# Tuning a minibinder against an ABM domain-containing protein

Our target is an ABM domain-containing protein from Actinomycetes.

Target sequence: MILIVLKAQIRPEKRTEWLAGIDRYTQQVRSEPGNISFDYYQNAGDENEFVLVEVFADSAAGDAHVATQHAQEFFPFMATVVAEKPRINYQNLDGDAWSEMAEVTPVD

Starting minibinder: DKHSSSEEKRRAIRLILAALQEIREDYQKTGDKEEALEKLQKLYEEIAESGISSELKFRLYMAIAAAEVSDDIEEVLQDMIDLTEEFLQ

This is the structural model for those sequences.
């Protein structure tokens, strides 16, 4: 599985435009056969810091993802809204990106 | 064979690096952004067929796409060269 964690600092004046763009991109990526998940999160302590967590089935799915028109349009868009170069952690994992935490069971 | 596969990947990375350096050198002579973008788009196809890692493919593809909106394409080319060199180790 491919796990990607991307951290981006968004220009405050571009945050509304960013939110519209990332919402649209999320739905486009989730429509890819090889996408397992795509989620974005806003930092509770910094409203302009966003984290993307992306999971693809394998290297072939990752290659197909970057070849899509929506991916090709998204990175030029990111360049117009970020305050600095984003940071990326790209991992090719043997197995599932996630496991259930048995240590924590919700209480009633 | 791991060693053979690793050497094939390194060879592919060196070819991409040489192509990027040539595009930068040509741009330094002409200042022609549209020509540089056209050459990068052709390199995109070579990257797709190469045996380099999916991570490097991902990052180079996105850099090529973002180059269209860049205020300084020479900086983008240098960033791509530096990135590609990091994968050579």
């Amino acid at each position: 599985m491919i796990l990607i964690v991307l951290k981006a600092q968004i220009r405050p004046e571009k945050r509304t435009e960013w939110l519209a763009g990332i919402d649209r991109y999320t739905q486009q990526v989730r429509s890819e056969p090889g996408n397992i998940s795509f989620d974005y999160y806003q930092n509770a302590g910094d409203e302009n810091e966003f984290v993307l967590v992306e999971v693809f089935a394998d290297s072939a799915a990752g290659d197909a993802h970057v070849a899509t028109q929506h991916a090709q349009e998204f990175f030029p868009f990111m360049a117009t809204v970020v305050a600095e170069k984003p940071r990326i952690n790209y991992q090719n994992l043997d197995g599932d990106a996630w496991s259930e935490m048995a240590e924590v069971t919700p209480v009633d | 064979d791991k060693h053979s596969s690793s050497e094939e990947k390194r060879r592919a990375i060196r070819l991409i690096l040489a192509a990027l350096q040539e595009i930068r050198e040509d741009y330094q002579k002409t200042g022609d952004k549209e020509e540089a973008l056209e050459k990068l788009q052709k390199l995109y196809e070579e990257i797709a067929e190469s045996g380099i890692s999916s991570e490097l493919k991902f990052r180079l593809y996105m850099a090529i796409a973002a180059a269209e909106v860049s205020d300084d394409i020479e900086e983008v080319l240098q960033d791509m060269i530096d990135l590609t060199e990091e994968f050579l180790q």

Nothing here is measured: every structure and every effect on binding is a prediction.

## Candidate 1

We begin with Y44W, F58E, Y61N and A65V. The binder's Phe58 nestles among target Ile4, His65, Val66, Phe75, Ile88 and Tyr90. Its Tyr44 meets target Gln72, Tyr61 meets Val66, and Ala65 meets Gln72 and Pro76.

In the prediction, these mutations seem to hurt binding badly. No reliable pose emerges. Burying glutamate in a greasy patch is one plausible cost.

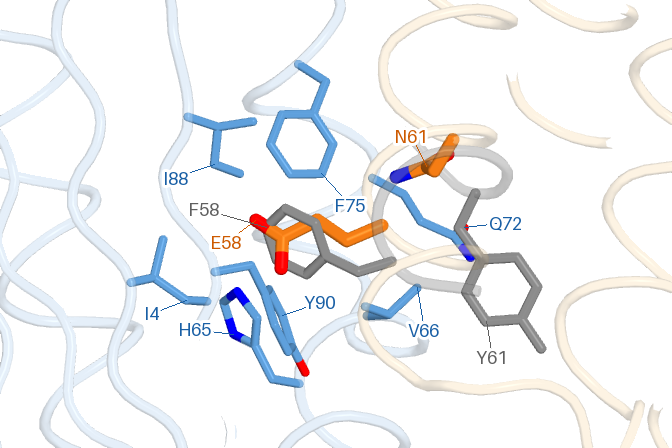
F58E and Y61N near target Val66, Phe75 and Tyr90, with old side chains gray, new ones orange and target residues blue. Here and below, any dashes link polar atoms that lie close in one sampled model; the description keeps to bonds found in a majority of the models.

## Candidate 2

Next come S54G, E55K and D79P. The binder's Ser54 touches target Ser59 and hydrogen-bonds to Asp63, its Glu55 lies against Tyr90, and its Asp79 pairs with Lys85.

The predicted outcome against the parent sequence is a large loss. The model cannot place the binder, perhaps because polar links vanish and proline disrupts helix 4.

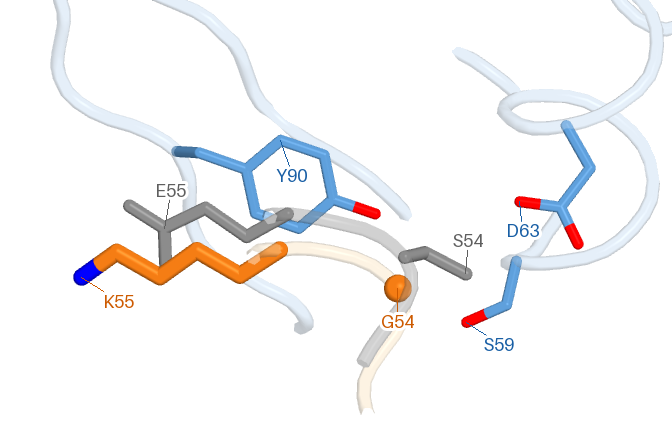
S54G and E55K with target Ser59, Asp63 and Tyr90.

## Candidate 3

E55R, K57L and D79S replace the binder residue touching target Tyr90 and those forming salt bridges with target Asp63 and Lys85.

This candidate is predicted to bind far more loosely. Its placement is uncertain, but neither leucine nor serine can supply a salt bridge.

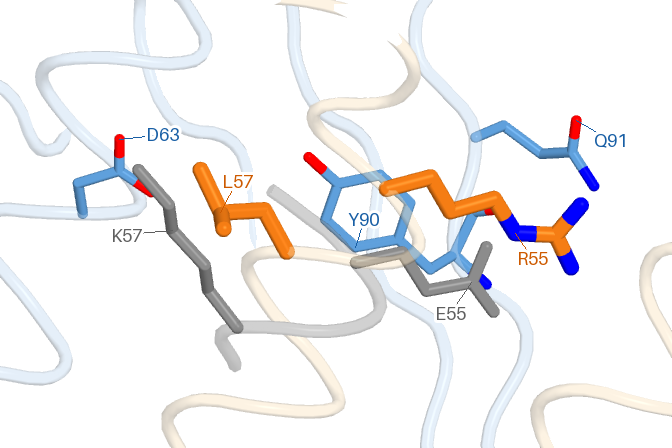
E55R and K57L with target Asp63 and Tyr90.

## Candidate 4

Now we try K57A, F58L and A66V. The binder's Lys57 pairs with target Asp63, Phe58 fills the hydrophobic patch, and Ala66 grazes target Phe75 and Pro76.

The modelled complex is much less stable. The binder's Leu58 reaches only target Gly62 and Val66, and both links to target Asp63 disappear. New packing by binder Val66 on target Phe75, and binder Tyr61 on target Ala67, apparently cannot compensate.

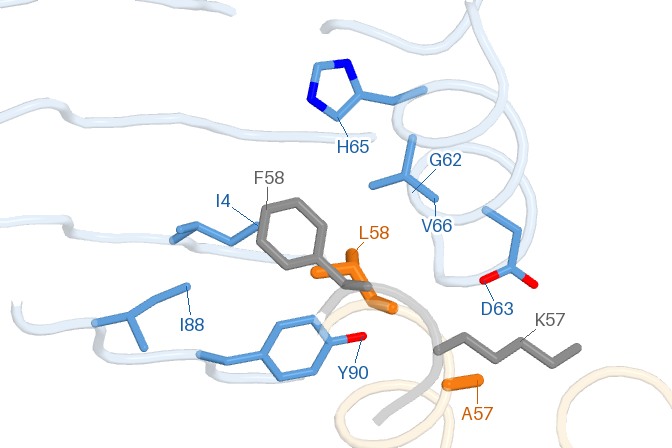
F58L and K57A with target Gly62, Asp63, Val66 and Tyr90.

## Candidate 5

S54Y, A65V and A66I enlarge three small binder residues, the first beside target Ser59 and Asp63, the others near target Pro76.

The modelling suggests serious harm to binding. With no dependable pose, crowding is only a guess.

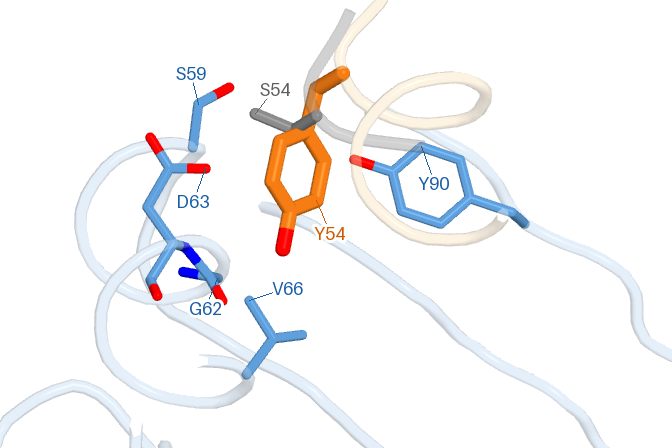
S54Y with target Ser59, Asp63 and Tyr90.

## Candidate 6

F58V shrinks the binder's ring in the hydrophobic patch, while A65W and A66W put large rings where alanines face target Pro76.

The computed result is a heavy loss, with no settled complex. Adjacent tryptophans may hold the helix away from the target.

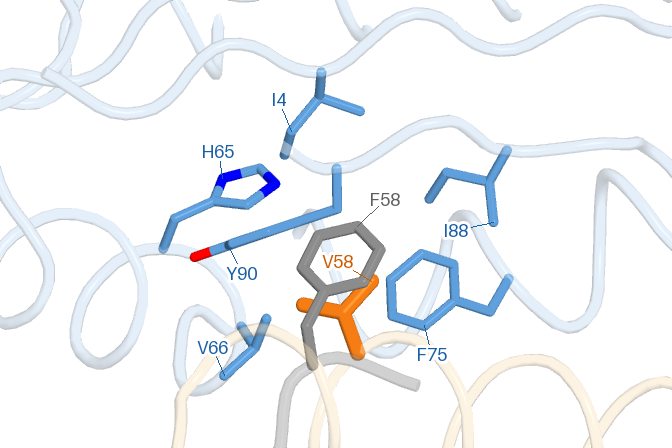
F58V with target Ile4, Val66, Phe75 and Tyr90.

## Candidate 7

Consider Y44L, S54P, E55V and A66M. The original binder residues touch target Gln72, Asp63, Tyr90 and, lightly, Phe75, respectively.

We get a far looser predicted binder, without a trustworthy pose. Proline cannot supply serine's hydroxyl, though any of these mutations could contribute.

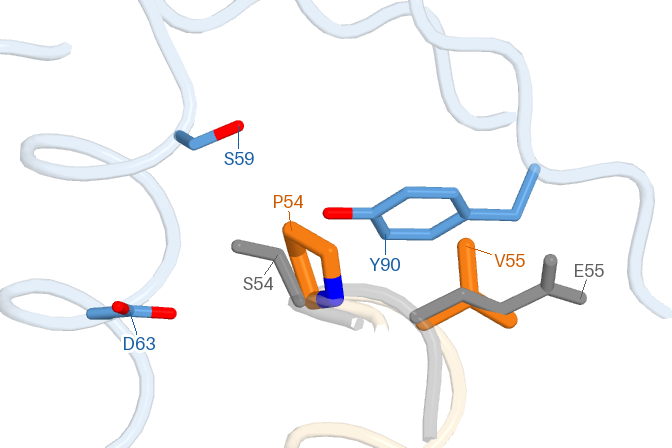
S54P and E55V, laid onto the parent's pose, with target Ser59, Asp63 and Tyr90.

## Candidate 8

E55Y, K57E and A66L change the binder's contact with target Tyr90, its salt bridge to Asp63, and its light touch on Phe75 and Pro76.

The complex is expected to be far less stable. No clear pose forms, and the binder's Glu57 would probably repel target Asp63.

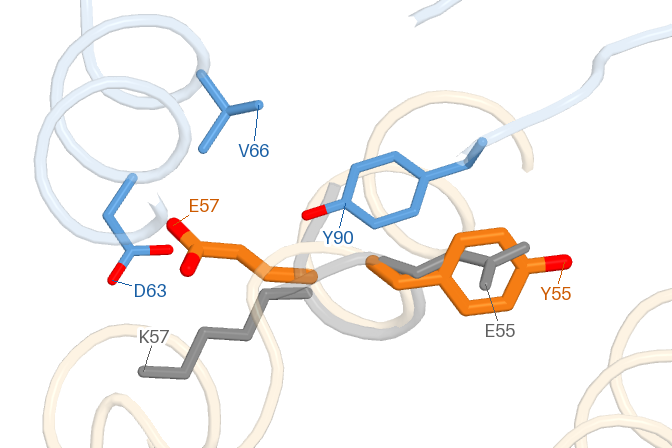
K57E and E55Y with target Asp63, Val66 and Tyr90.

## Candidate 9

Here we have S54N, Y61T and A66K, at binder positions facing target Asp63, Val66 and Phe75, respectively.

Predicted binding suffers greatly, and the arrangement is unresolved. Lysine beside a nonpolar surface may be part of the trouble.

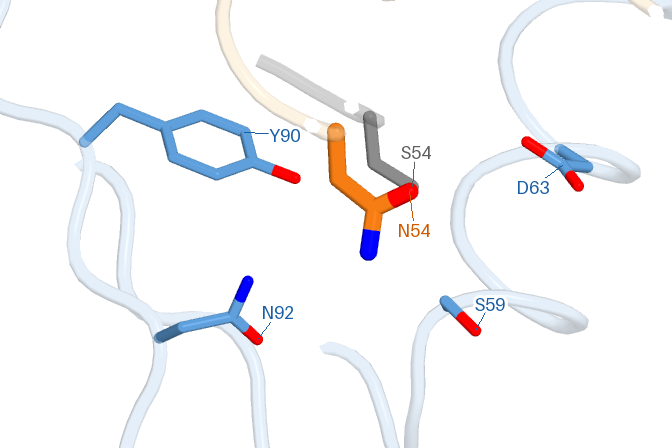
S54N with target Ser59, Asp63 and Tyr90.

## Candidate 10

Take R59M, Y61F and A66S. The binder's Arg59 brushes target Ile88, Tyr61 rests on target Val66, and Ala66 skims target Phe75 and Pro76.

The predicted outcome is a loss. Yet the binder's Phe61 adds target Phe75, its Ser54 gains a backbone hydrogen bond to target Ser59, and Met59 and Ser66 make glancing contacts. These contacts don't explain the decline.

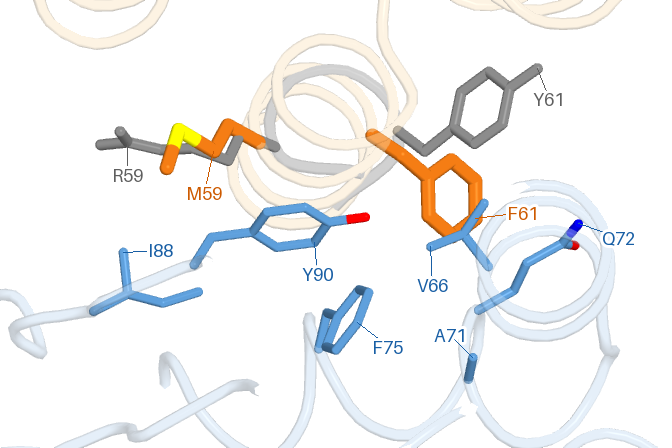
Y61F and R59M with target Val66, Phe75, Ile88 and Tyr90.

## Candidate 11

Y61M, A65G and V69Y run along helix 3, where the binder's Tyr61 meets target Val66, Ala65 meets Gln72 and Pro76, and Val69 meets Pro76.

This candidate is a tighter predicted binder and becomes the parent sequence. Its Met61 keeps target Val66, Gly65 just brushes Gln72, and Tyr69 spreads across Gln72, Glu73 and Pro76. The binder's Ser54 now hydrogen-bonds to target Tyr90 and Asn92, and both links to Asp63 go. Less bulk at binder positions 61 and 65 may let the helix settle differently.

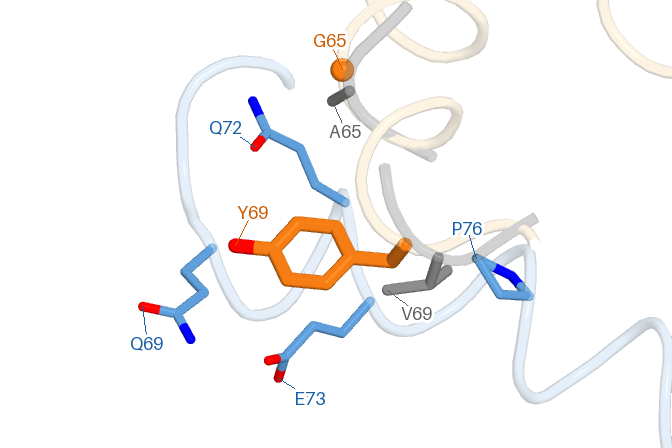
V69Y and A65G, with the old binder laid onto the new pose, near target Gln72, Glu73 and Pro76.

## Candidate 12

Next are Y44Q, A48L and F58T. The binder's Tyr44 now grazes target Val66 and Ala67, Ala48 has no steady contact, and Phe58 covers target Ile4, Gly62, His65, Val66 and Tyr90.

The modelled complex is more stable, so we keep all three. The pose shifts: binder Leu48 covers target Val66 and Ala67, Thr58 retains Val66 and Tyr90, and Gln44 brushes Gln72. The binder's Ser54 returns to target Ser59 and Asp63. Leucine's new hydrophobic contact may offset the missing ring, though no mutation is tested alone.

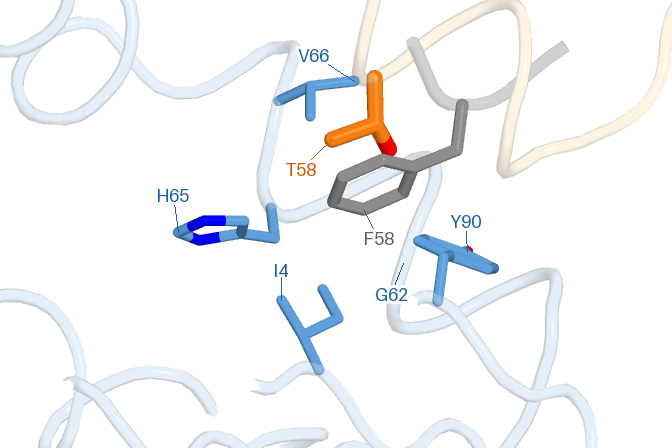
F58T with target Ile4, His65, Val66 and Tyr90.

## Candidate 13

Now come K2N, K57R and Y69V. The binder's Lys2 has no steady contact, Lys57 again pairs with target Asp63, and Tyr69 lies on target Pro76 and Thr80.

These mutations seem to help predicted binding and are carried forward. The binder's Arg57 keeps the salt bridge and adds target Val66, Val69 holds tyrosine's contacts, and Asn2 makes none. Arginine's longer reach is a plausible contributor.

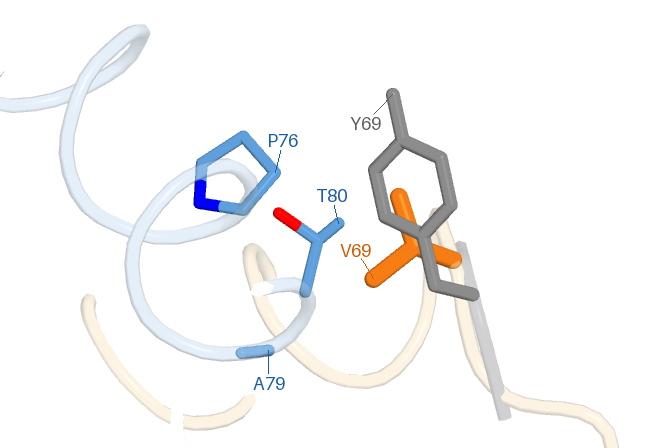
Y69V with target Pro76, Ala79 and Thr80.

## Candidate 14

E55Y, M62V and E75Q alter binder residues that touch target Tyr90, touch Phe75 and form a salt bridge with Lys85, respectively.

Against the parent sequence, we compute a large loss. No credible pose remains. Valine may fall short of target Phe75, and glutamine lacks the charge for Lys85.

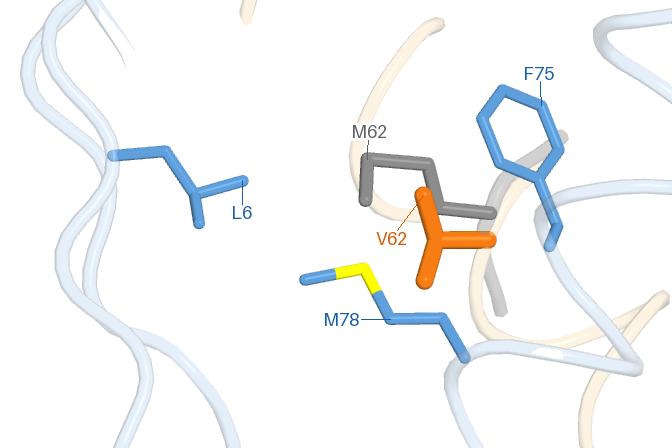
M62V with target Leu6, Phe75 and Met78.

## Candidate 15

We turn to Q44L, L48I, E55F and E75D. The binder's Gln44 skims target Gln72, Leu48 covers Val66 and Ala67, Glu55 meets Tyr90, and Glu75 pairs with Lys85.

The result is a much looser predicted binder with no reliable placement. Every candidate replacing binder Glu55 has behaved this way, hinting that it matters, although other mutations always accompany it.

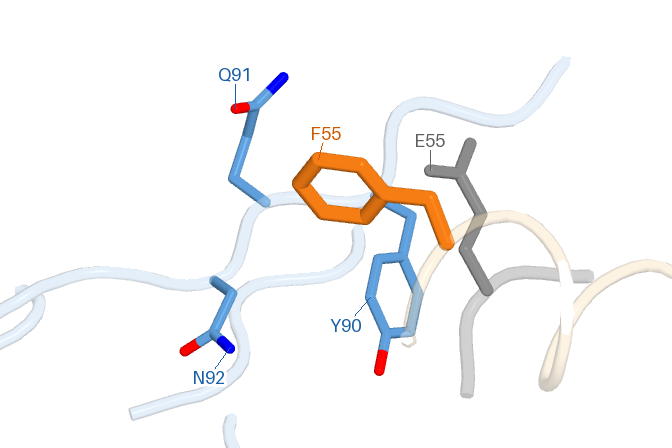
E55F with target Tyr90, Gln91 and Asn92.

## Candidate 16

S5T, R14K and D26S sit in the binder's helix 1, at positions without steady target contact.

The predicted complex is about equally stable, and the parent sequence stays. The new residues also miss the target, which probably explains it, though binder Arg59 now packs against target Ile88.

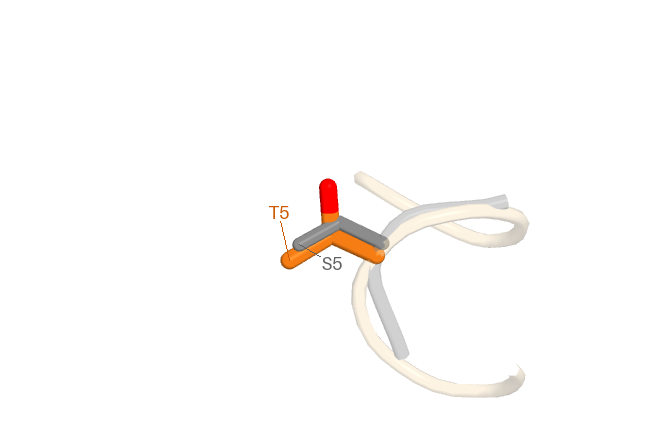
S5T, with no target residue close enough to draw.

## Candidate 17

Consider M61Q, E68R and V69I. The binder's Met61 now spans target Val66, Gln72 and Phe75, Glu68 grazes Pro76, and Val69 meets Pro76 and Thr80.

The prediction points to severely weakened binding. In a shifted pose, binder Gln61 keeps only target Val66, Ile69 keeps only Pro76, and Arg68 brushes Gln72. The binder's Leu48 loses both partners, so reduced hydrophobic packing is a likely cause.

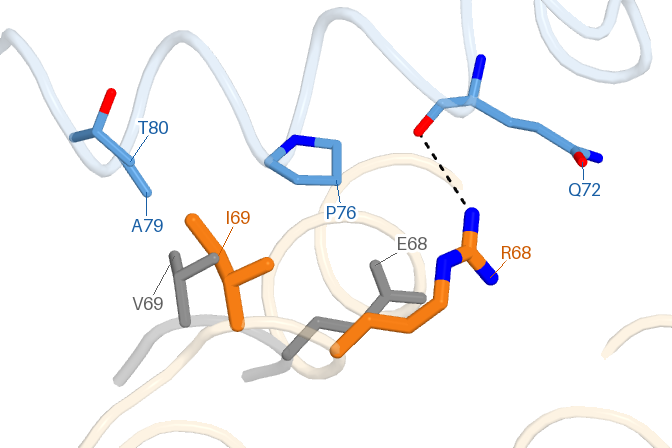
V69I and E68R with target Gln72, Pro76 and Thr80.

## Candidate 18

I13S, A63G, V76A and M80L change binder residues in helices 1, 3 and 4, none in steady contact with the target.

The predicted outcome is a gain, giving us a new parent sequence. The replacements stay off the interface. Binder Arg59 gains target Ile88, while binder Ser54 loses its backbone bond to target Ser59. The contacts offer no clear explanation, though the helices may repack.

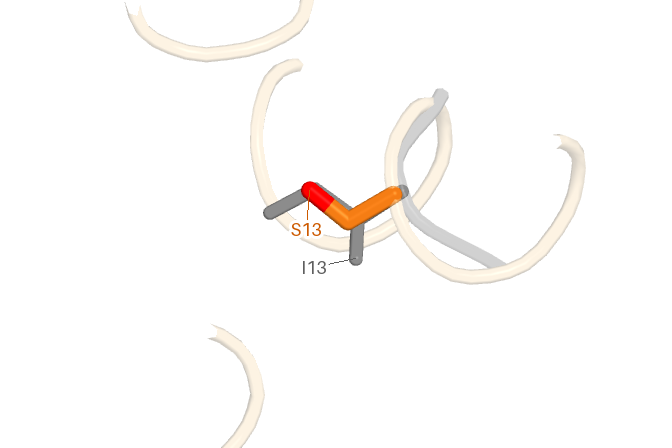
I13S, with no target residue near enough to show.

## Candidate 19

Here we try T58V, M61H and G65F. The binder's Thr58 touches target Val66 and Tyr90, Met61 spans Val66, Gln72 and Phe75, and Gly65 skims Phe75 and Pro76.

This is a far looser predicted binder. Its Phe65 packs broadly, from target Val66 to Pro76, but the pose shifts. Binder Val58 and His61 keep only target Val66, Leu48 loses its grip, and Ser54 trades target Asp63 for Tyr90. The new ring may lever the binder out of position.

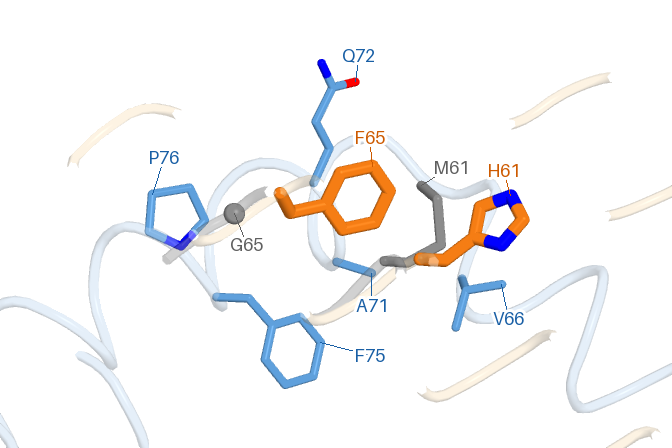
G65F and M61H with target Val66, Gln72, Phe75 and Pro76.

## What this target wants

The best design is candidate 18, which builds on candidates 11, 12 and 13. It is predicted to bind far better than the start, with a confidently modelled interface.

Final sequence: DNHSSSEEKRRASRLILAALQEIREDYQKTGDKEEALEKLQKLQEEILESGISSELRTRLMMGIGAAEVSDDIEEALQDLIDLTEEFLQ

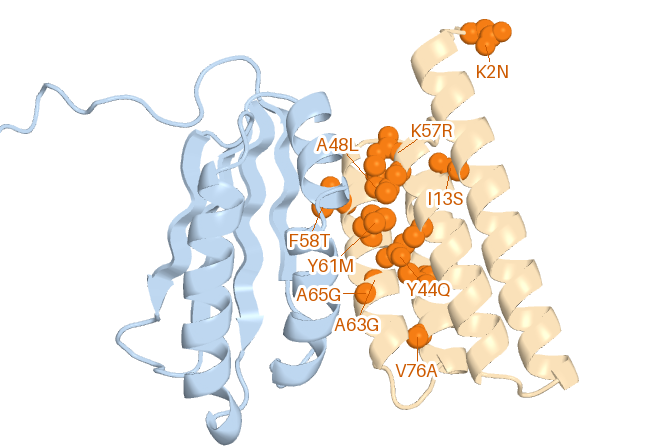
The whole final complex, with the target pale blue, the binder pale orange and side chains that differ from the start as orange spheres.

Because mutations come in groups, individual preferences remain inferences. The predictions favor nonpolar binder side chains along the target's helices: Leu48 on target Val66 and Ala67, flexible Met61 and Met62 on target Phe75, and Val69 on target Pro76 and Thr80. At binder position 58, threonine serves against target Val66 and Tyr90, at least alongside Leu48.

They also favor polar anchors: the binder's small Ser54 and positive Arg57 at target Asp63, and its acidic Asp79 at target Lys85. The binder's Glu55 lies against target Tyr90, and its Arg59 against Ile88.

The predictions argue against replacing binder Ser54 or Glu55, removing the positive charge at 57, putting polar residues at 61, or going beyond alanine in size at 65 and 66. Above all, they disfavor local contacts that come at the cost of the rest of the interface.